Scientist: The target is serine acetyltransferase from Enterobacteriaceae: MLKKNAYDFLIRCLSDEVIRSPRPFSWFKTIHCGLKCADRRFYFWYRIWGYIYKTNTGFIHKFSMKRLNRLNHQYAIDIAPDAVIGEGFRIRHFPGIVIRPGCIIGKKVVLRQNTTIGSKTFNGEGTVIIGDHVDIGANSFILGDINIGSNVTIGAMSFIDKDIPDNHTVYTVKSNKTYLTKNMDNQQSAISNQQSAITTII

The starting binder is a nanobody: QVQLVESGGGLVQPGGSLRLSCVASGFTSTDTYDNWFRQAPGKEREFVAGVYEKVGSRYYADSVKGRFTVSRDDAKNTVYLQMNSLKPEDTGVYYCKRYDFSERKTLWGQGTQVTVSS

Predicted complex (target, then binder):
């Protein structure tokens, strides 16, 4: 039965994300922080409903899925209920985070806005595995089937579709293509003709 | 050495049941993500089910939800796939796969044949 492991995982997550203290775990402190502290509230509900989602069937499972979907809407994100994100993760800016089903992400990951983590195909075959202590820059796209190691930094606006070994920094090279916007002479000619016509009328 | 060995395949009629086993040996860590994949002749290998025991999570392909159950017995170092209400479309070679988070390595089994025919 997976319930004990799911519970132990829940406690580690709440300790790292809600209590944020080396003190022993306490349900009283966790509920207090989760309900009173705005910066901890998402993690509190995400982890509670995630646990209920994994450990129940029938009505309770479906209800937890609805609560997780509502949480996604509230924070303008789309994290699949069955995605696994290890303890101690942090979201720097919420809007536009998308994490598809089947992603397994390690401890202490930093996520930022407009970041997509998902399968290369929509048939669900691809697996995204991300290690511990991965810092993901804003507006990045991570496309499975892929293994990303631990202690990895991903630069902002990166497209990642290949494995990255431990202890690496990766980014996508960007370049601009610049060219002149045409038709300024045509606009000037039209303006000049209009001025001439107005002058003639007056 | 580390290895995965599947067993329990065979011939079964539509609507029948089979239980596949994947015995893991040589692993020193229990922090593993265990999967079942299958491959029909002439087709690409496809995900069937997965279990991440350490965090208590299970996953199923849409085509098998409600019919298949994945589980793990740590005492026996064995991953199971219980397959119920089998259909001819379930025919193929079933592989177990393990990703070990401590070694950061993926290992595949050799496969076991499942044939569902009337």
């Amino acid at each position: 039965m997976l319930k004990k492991n799911a519970y132990d995982f829940l406690i580690r997550c709440l300790s790292d994300e809600v209590i944020r203290s080396p003190r022993p775990f306490s349900w009283f402190k966790t509920i207090h922080c989760g309900l009173k502290c705005a910066d901890r509230r998402f993690y509190f509900w995400y982890r509670i409903w995630g646990y209920i989602y994994k450990t129940n069937t029938g009505f309770i499972h479906k209800f937890s899925m609805k609560r997780l979907n509502r949480l996604n809407h509230q924070y303008a994100i789309d994290i699949a209920p069955d995605a696994v994100i290890g303890e101690g993760f942090r979201i720097r800016h919420f809007p536009g985070i998308v994490i598809r089903p089947g992603c397994i992400i390690g401890k202490k990951v930093v996520l930022r806005q407009n970041t997509t983590i998902g399968s290369k195909t929509f048939n669900g075959e691809g697996t995204v595995i991300i290690g511990d202590h991965v810092d993901i820059g804003a507006n990045s796209f991570i496309l499975g089937d892929i293994n990303i190691g631990s202690n990895v930094t991903i630069g902002a606006m990166s497209f990642i579709d290949k494995d990255i070994p431990d202890n690496h920094t990766v980014y996508t090279v960007k370049s601009n293509k610049t060219y002149l916007t045409k038709n300024m002479d045509n606009q000037q000619s039209a303006i000049s003709n209009q001025q001439s016509a107005i002058t003639t009328i007056i | 050495q580390v290895q995965l060995v599947e067993s329990g395949g065979g011939l079964v009629q539509p609507g029948g049941s089979l239980r596949l086993s994947c015995v893991a040996s040589g692993f020193t860590s229990t922090d593993t993500y265990d999967n079942w994949f299958r491959q029909a002749p002439g087709k690409e290998r496809e995900f069937v089910a997965g279990v991440y025991e350490k965090v208590g999570s299970r996953y199923y392909a849409d085509s098998v939800k409600g019919r298949f159950t994945v589980s793990r017995d740590d005492a026996k170092n064995t991953v199971y796939l219980q397959m119920n209400s089998l259909k001819p479309e379930d025919t193929g070679v079933y592989y177990c796969k393990r990703y070990d988070f401590s070694e950061r390595k993926t290992l595949w089994g050799q496969g076991t044949q499942v044939t569902v025919s009337s």

How does it sit on the target?

Colleague: The complexes are computer models, so every structure and binding outcome here is predicted rather than measured. Numbering runs sequentially along each chain, without an antibody scheme.

Binder Tyr33 in CDR1, Tyr52 in CDR2, and Tyr99 and Phe101 in CDR3 cover a hydrophobic patch formed by target Val84, Ile104 and Ile129. Elsewhere in CDR2, Val55 rests against target Phe9 and Val84, and Tyr59 meets target Asp82. Binder Arg104 forms a salt bridge with target Asp166.

Scientist: With that as our template, which way does binding move for the S57L and R104T mutant?

Colleague: Predicted binding deteriorates sharply. Binder Ser57 only grazes the target, whereas Arg104 pairs with target Asp166 through a charge that threonine lacks. That loss may matter, but the mutant has no reliable pose, and either mutation could be responsible.

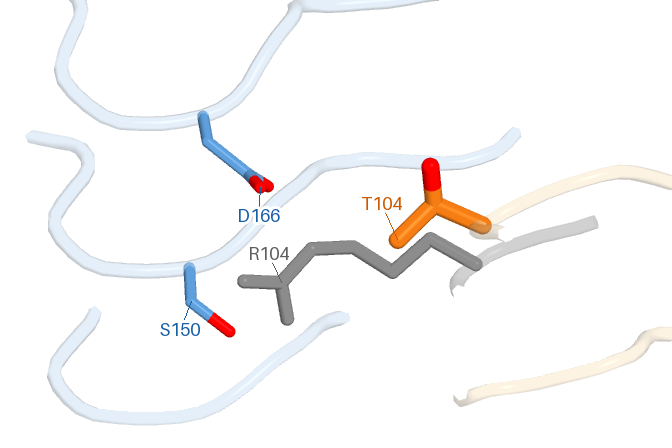
R104T near target Ser150 and Asp166, with the old side chain gray, the new one orange and target residues blue. Here and below, any dashes link polar atoms that lie close in one sampled model; a bond that most other predictions lack is treated as absent in the text.

Scientist: What's the verdict on K54E with S102E?

Colleague: No real change is predicted, so the template stays. Binder position 54 skims target Asn5 and Arg12 with either charge, and position 102 makes no lasting contact before or after. Both seem peripheral.

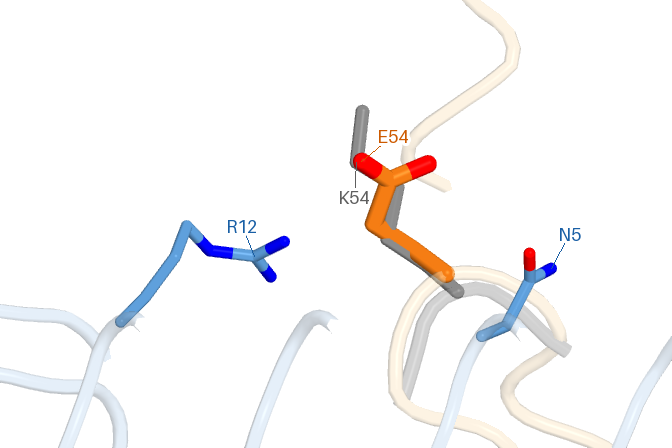
K54E beside target Asn5 and Arg12.

Scientist: Can I order K54N with V55I without losing binding?

Colleague: No, binding is expected to drop steeply. Binder Val55 lies against target Phe9 and Val84, and its backbone hydrogen-bonds to target Lys54. Isoleucine's extra carbon might crowd that spot, but the mutant cannot be placed confidently, and K54N may contribute.

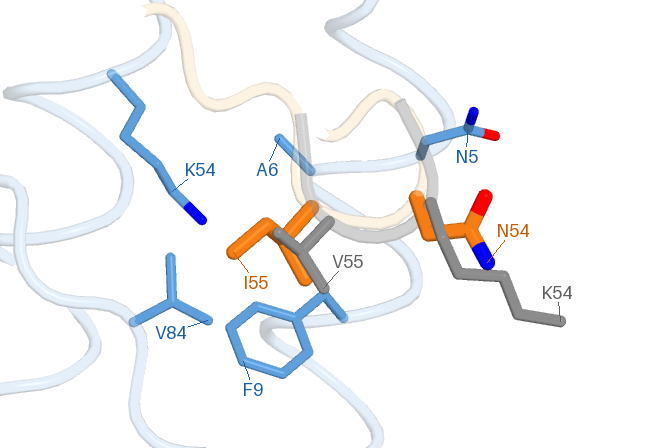
V55I and K54N overlaid on the template's pose, near target Asn5, Phe9, Lys54 and Val84.

Scientist: Where do S57R and T106N take binding?

Colleague: Far downward in the prediction, with no dependable pose. In the template, Ser57 brushes target Leu2, Lys54 and Val84, and Thr106 brushes target Asn147. Such light contacts explain little, though arginine may need more room than serine's site offers.

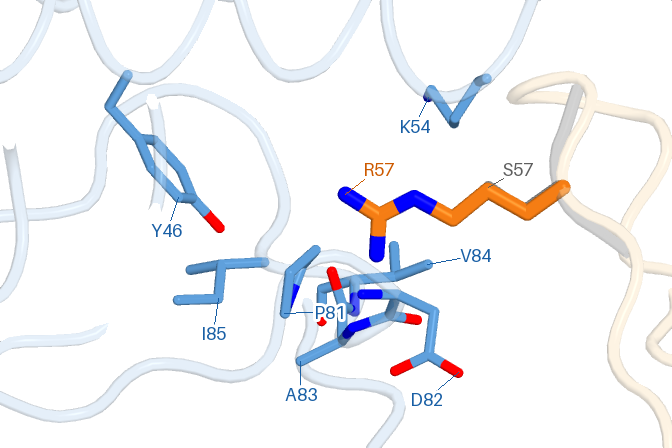
S57R overlaid on the template's pose, near target Lys54, Asp82 and Val84.

Scientist: What's the call on Y33R with Y59L?

Colleague: Much weaker predicted binding. The binder gives up one ring against target Ile104 and another that hydrogen-bonds to the backbone of target Asp82. Arginine plausibly suits the hydrophobic patch poorly, but no clear pose emerges, and the two effects can't be separated.

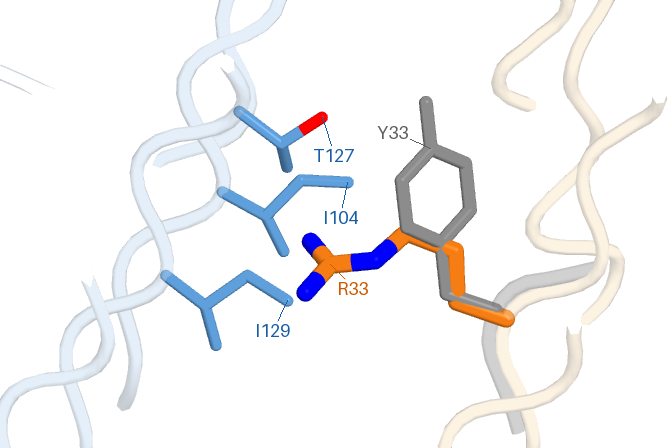
Y33R overlaid on the template's pose, near target Ile104, Thr127 and Ile129.

Scientist: Is Y52D with S57T safe to order?

Colleague: No, expect a large loss of binding. Binder Tyr52 covers target Val84 and Ile104, and aspartate would put a charge against those nonpolar side chains. Threonine also adds a branch at binder position 57. The mutant's own contacts are too uncertain to read.

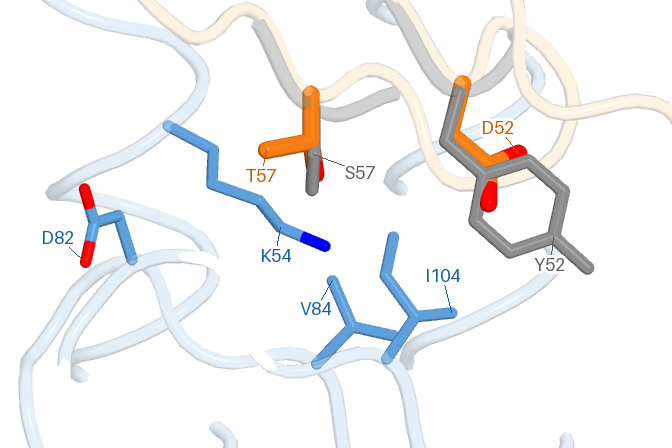
S57T and Y52D overlaid on the template's pose, near target Lys54, Asp82, Val84 and Ile104.

Scientist: Does T30S shift binding either way?

Colleague: No shift is predicted, and it isn't carried forward. Neither threonine nor serine at this CDR1 position stays in contact with the target.

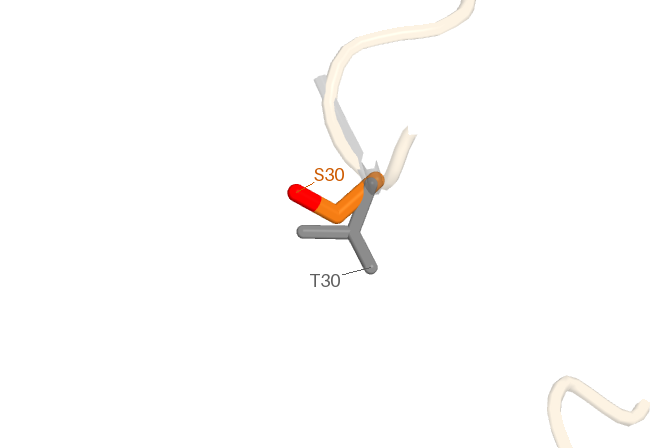
T30S, with no target residue close enough to draw.

Scientist: How does Y52D fare with T106I?

Colleague: Computed binding is much weaker, with no trustworthy pose. Binder Thr106 only grazes target Asn147, while Tyr52 again surrenders its cover of target Val84 and Ile104. Two losses sharing Y52D cast suspicion on it, though neither isolates it.

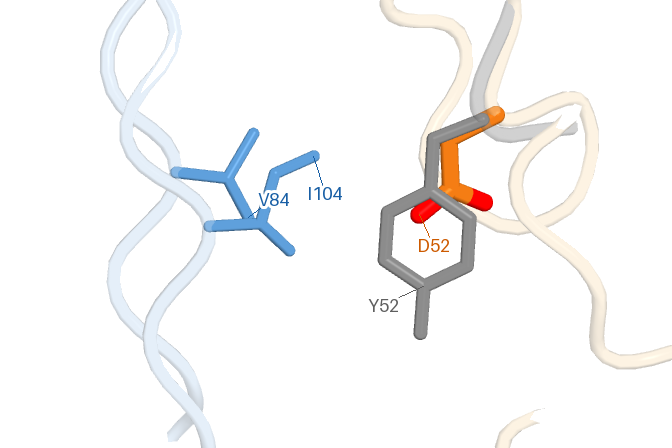
Y52D overlaid on the template's pose, near target Val84 and Ile104.

Scientist: Can I make Y99D and keep binding?

Colleague: No, predicted binding falls sharply from this mutation alone. Binder Tyr99 lies against target Ile129 and Asn147, and the mutant has no settled placement. A short, charged aspartate probably cannot replace the ring's broad contact with isoleucine.

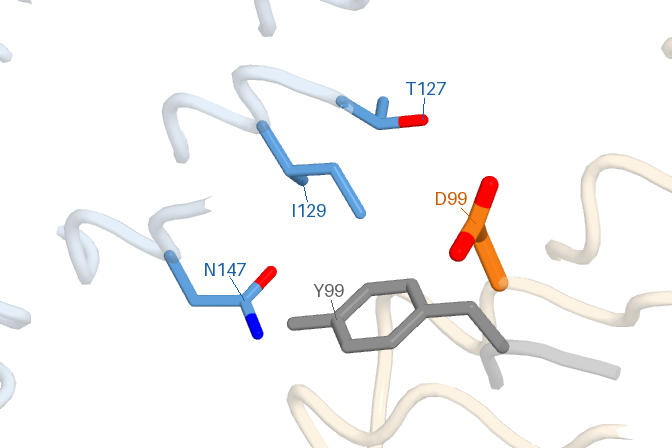
Y99D near target Thr127, Ile129 and Asn147.

Scientist: Which direction does Y59M send binding?

Colleague: Predicted binding improves greatly, and this mutant becomes the template. Methionine loses tyrosine's hydrogen bond to the backbone of target Asp82 but still rests against that residue. Binder Lys65 and Lys97 gain salt bridges to target Asp82 and Asp145, respectively, and binder Tyr33 reaches target Ile129. The slimmer, flexible side chain may let the whole nanobody settle more closely.

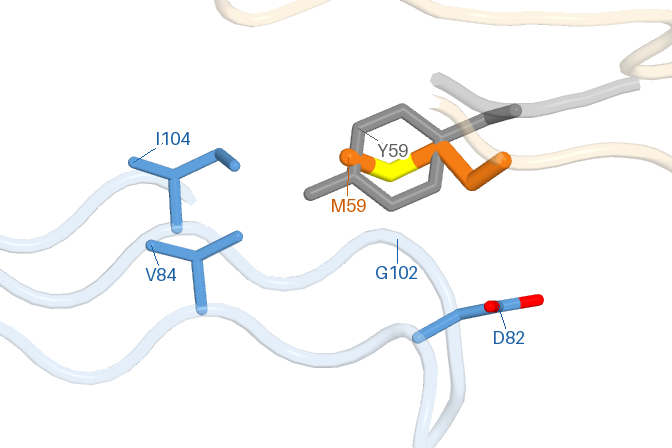
Y59M among target Asp82, Val84, Gly102 and Ile104.

Scientist: What's the verdict on K97Q?

Colleague: Weaker binding is predicted. Binder Lys97 pairs with target Asp145 and hydrogen-bonds to target Thr127, while neutral glutamine holds neither. Binder Tyr33 also leaves target Ile129, and binder Val55 leaves target Val84, suggesting that the lysine helps seat the wider interface.

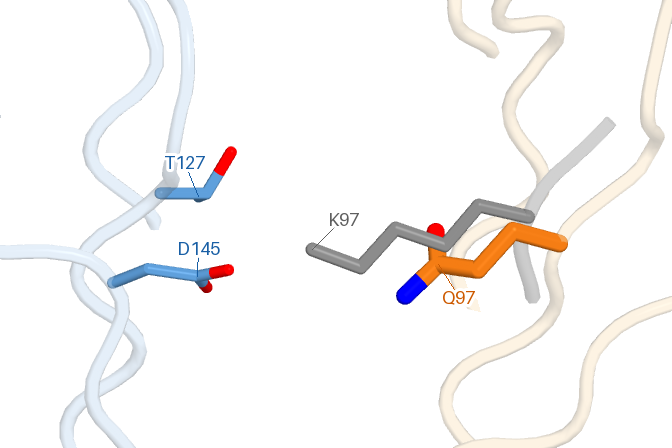
K97Q beside target Thr127 and Asp145.

Scientist: Could I order Y52T with R104W without worry?

Colleague: No, binding is expected to fall a long way, and the pose becomes uncertain. Threonine offers much less surface than binder Tyr52, and tryptophan cannot reproduce binder Arg104's salt bridge to target Asp166. Either loss could account for it.

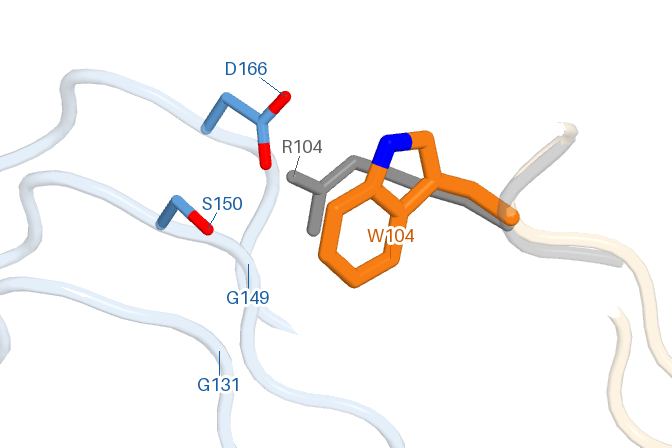
R104W overlaid on the template's pose, near target Gly131, Gly149, Ser150 and Asp166.

Scientist: How does binding move with V55N and M59Q?

Colleague: It deteriorates in the prediction. Binder Asn55 keeps its contacts with target Phe9 and Lys54 but loses Val84. Binder Gln59 adds hydrogen bonds to the backbones of target Asp82 and Cys103, yet binder Glu44 ends up near the like-charged target Glu125. The new bonds may not repay the cost of burying polar groups, though neither mutation is isolated.

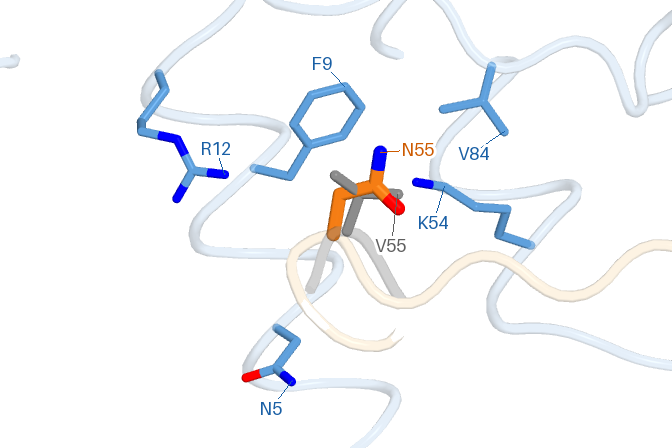
V55N near target Phe9, Lys54 and Val84.

Scientist: What's the call on R58I?

Colleague: No real change in computed binding, so the template keeps Arg58. Both side chains lean on target Leu2, which binder Glu53 now touches too. That contact apparently doesn't need a charge.

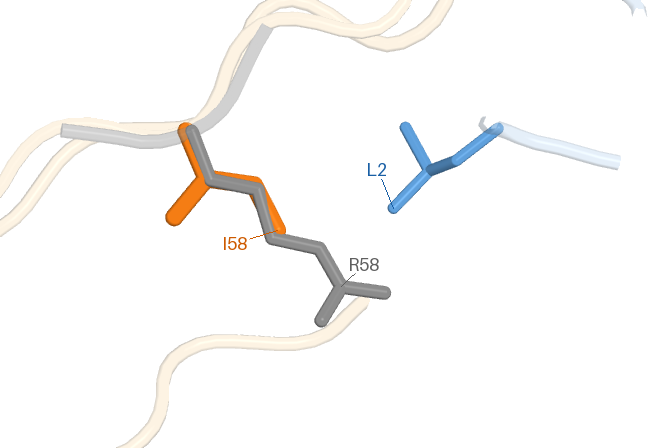
R58I beside target Leu2.

Scientist: Would binding be safe with V55Q?

Colleague: No, a large drop is predicted. Glutamine keeps valine's contacts with target Phe9, Val84 and Lys54. Binder Met59 gains contact with target Val84, while binder Lys97 loses its hydrogen bond to target Thr127. These changes don't explain so large a drop, though a longer, polar side chain may suit this hydrophobic spot poorly.

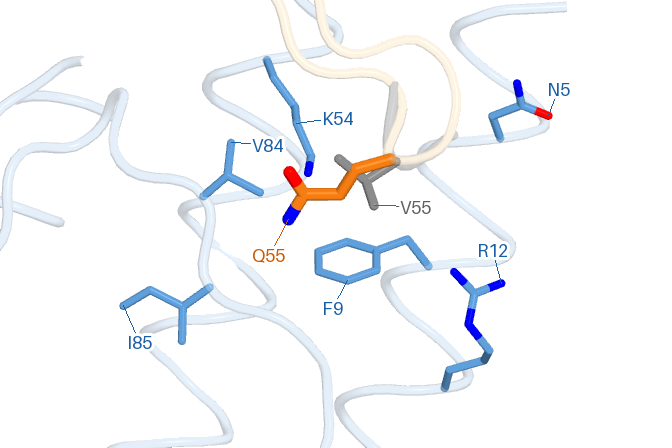
V55Q near target Phe9, Lys54, Val84 and Ile85.

Scientist: Which way does binding go with E53R and G56D?

Colleague: Predicted binding improves, and both mutations join the template. Binder position 53 keeps its backbone hydrogen bond to target Asn5. Where binder Gly56 hardly made contact, aspartate nestles against target Asn5 and Ala6 and hydrogen-bonds to their backbone. They lie near the start of a helix, where exposed amide groups often welcome a carboxylate. That makes G56D the likelier contributor, but it isn't tested alone.

Elsewhere, binder Phe47 gains contact with target Pro101 and Gly102, and binder Met59 with target Ala83. In exchange, binder Val55, Arg58 and Phe101 let go of target Lys54, Leu2 and Ile104, respectively.

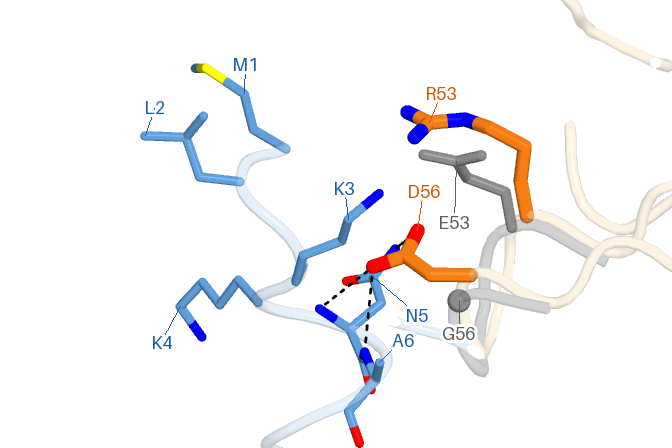
G56D and E53R beside target Met1 through Ala6.

Scientist: What's the verdict on Y33F with K54H?

Colleague: Much weaker predicted binding. Binder Tyr33 hydrogen-bonds to the backbone of target Gly102. Phenylalanine stays against target Ile104 and Ile129 and picks up Thr127, but loses that bond. Binder His54, like the lysine before it, only skims the surface, so the missing hydroxyl is the more plausible cause, though unproven.

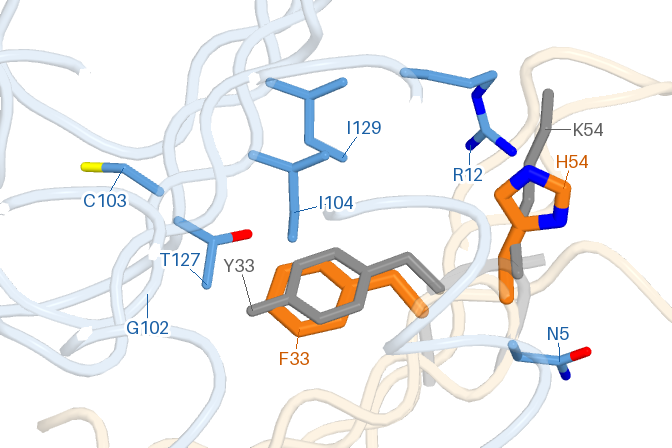
Y33F and K54H near target Asn5, Arg12, Gly102, Ile104 and Ile129.

Scientist: Which design comes out best overall?

Colleague: The one carrying Y59M, E53R and G56D, which has a confidently modelled interface and far better predicted binding than the start: QVQLVESGGGLVQPGGSLRLSCVASGFTSTDTYDNWFRQAPGKEREFVAGVYRKVDSRMYADSVKGRFTVSRDDAKNTVYLQMNSLKPEDTGVYYCKRYDFSERKTLWGQGTQVTVSS

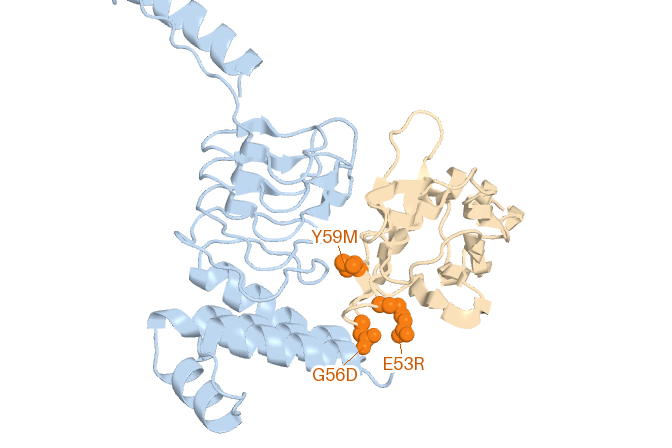
The whole final complex, with the target pale blue, the binder pale orange and the side chains that differ from the start as orange spheres.

Scientist: So what does this target want from a binder?

Colleague: The predictions favor aromatic cover over target Ile104 and Ile129, supplied by binder Tyr33, Tyr52, Tyr99 and Phe101. The evidence is cleanest for Tyr99, while Phe101 is untested, and Tyr33 probably needs its hydroxyl too. Beside that patch, they favor compact valine at binder position 55 and flexible, nonpolar methionine at 59.

Around this core they favor matched charges, with binder Lys65, Lys97 and Arg104 facing target Asp82, Asp145 and Asp166. They also favor binder Asp56, introduced together with Arg53, against the backbone of target Asn5 and Ala6.

Binder positions 30, 54, 58 and 102 tolerate at least some change. The predictions argue against trading the central rings for short or charged side chains, making position 55 larger or polar, or neutralizing Lys97. Replacing binder Ser57 or Arg104 also looks risky, though that evidence comes only from paired mutations.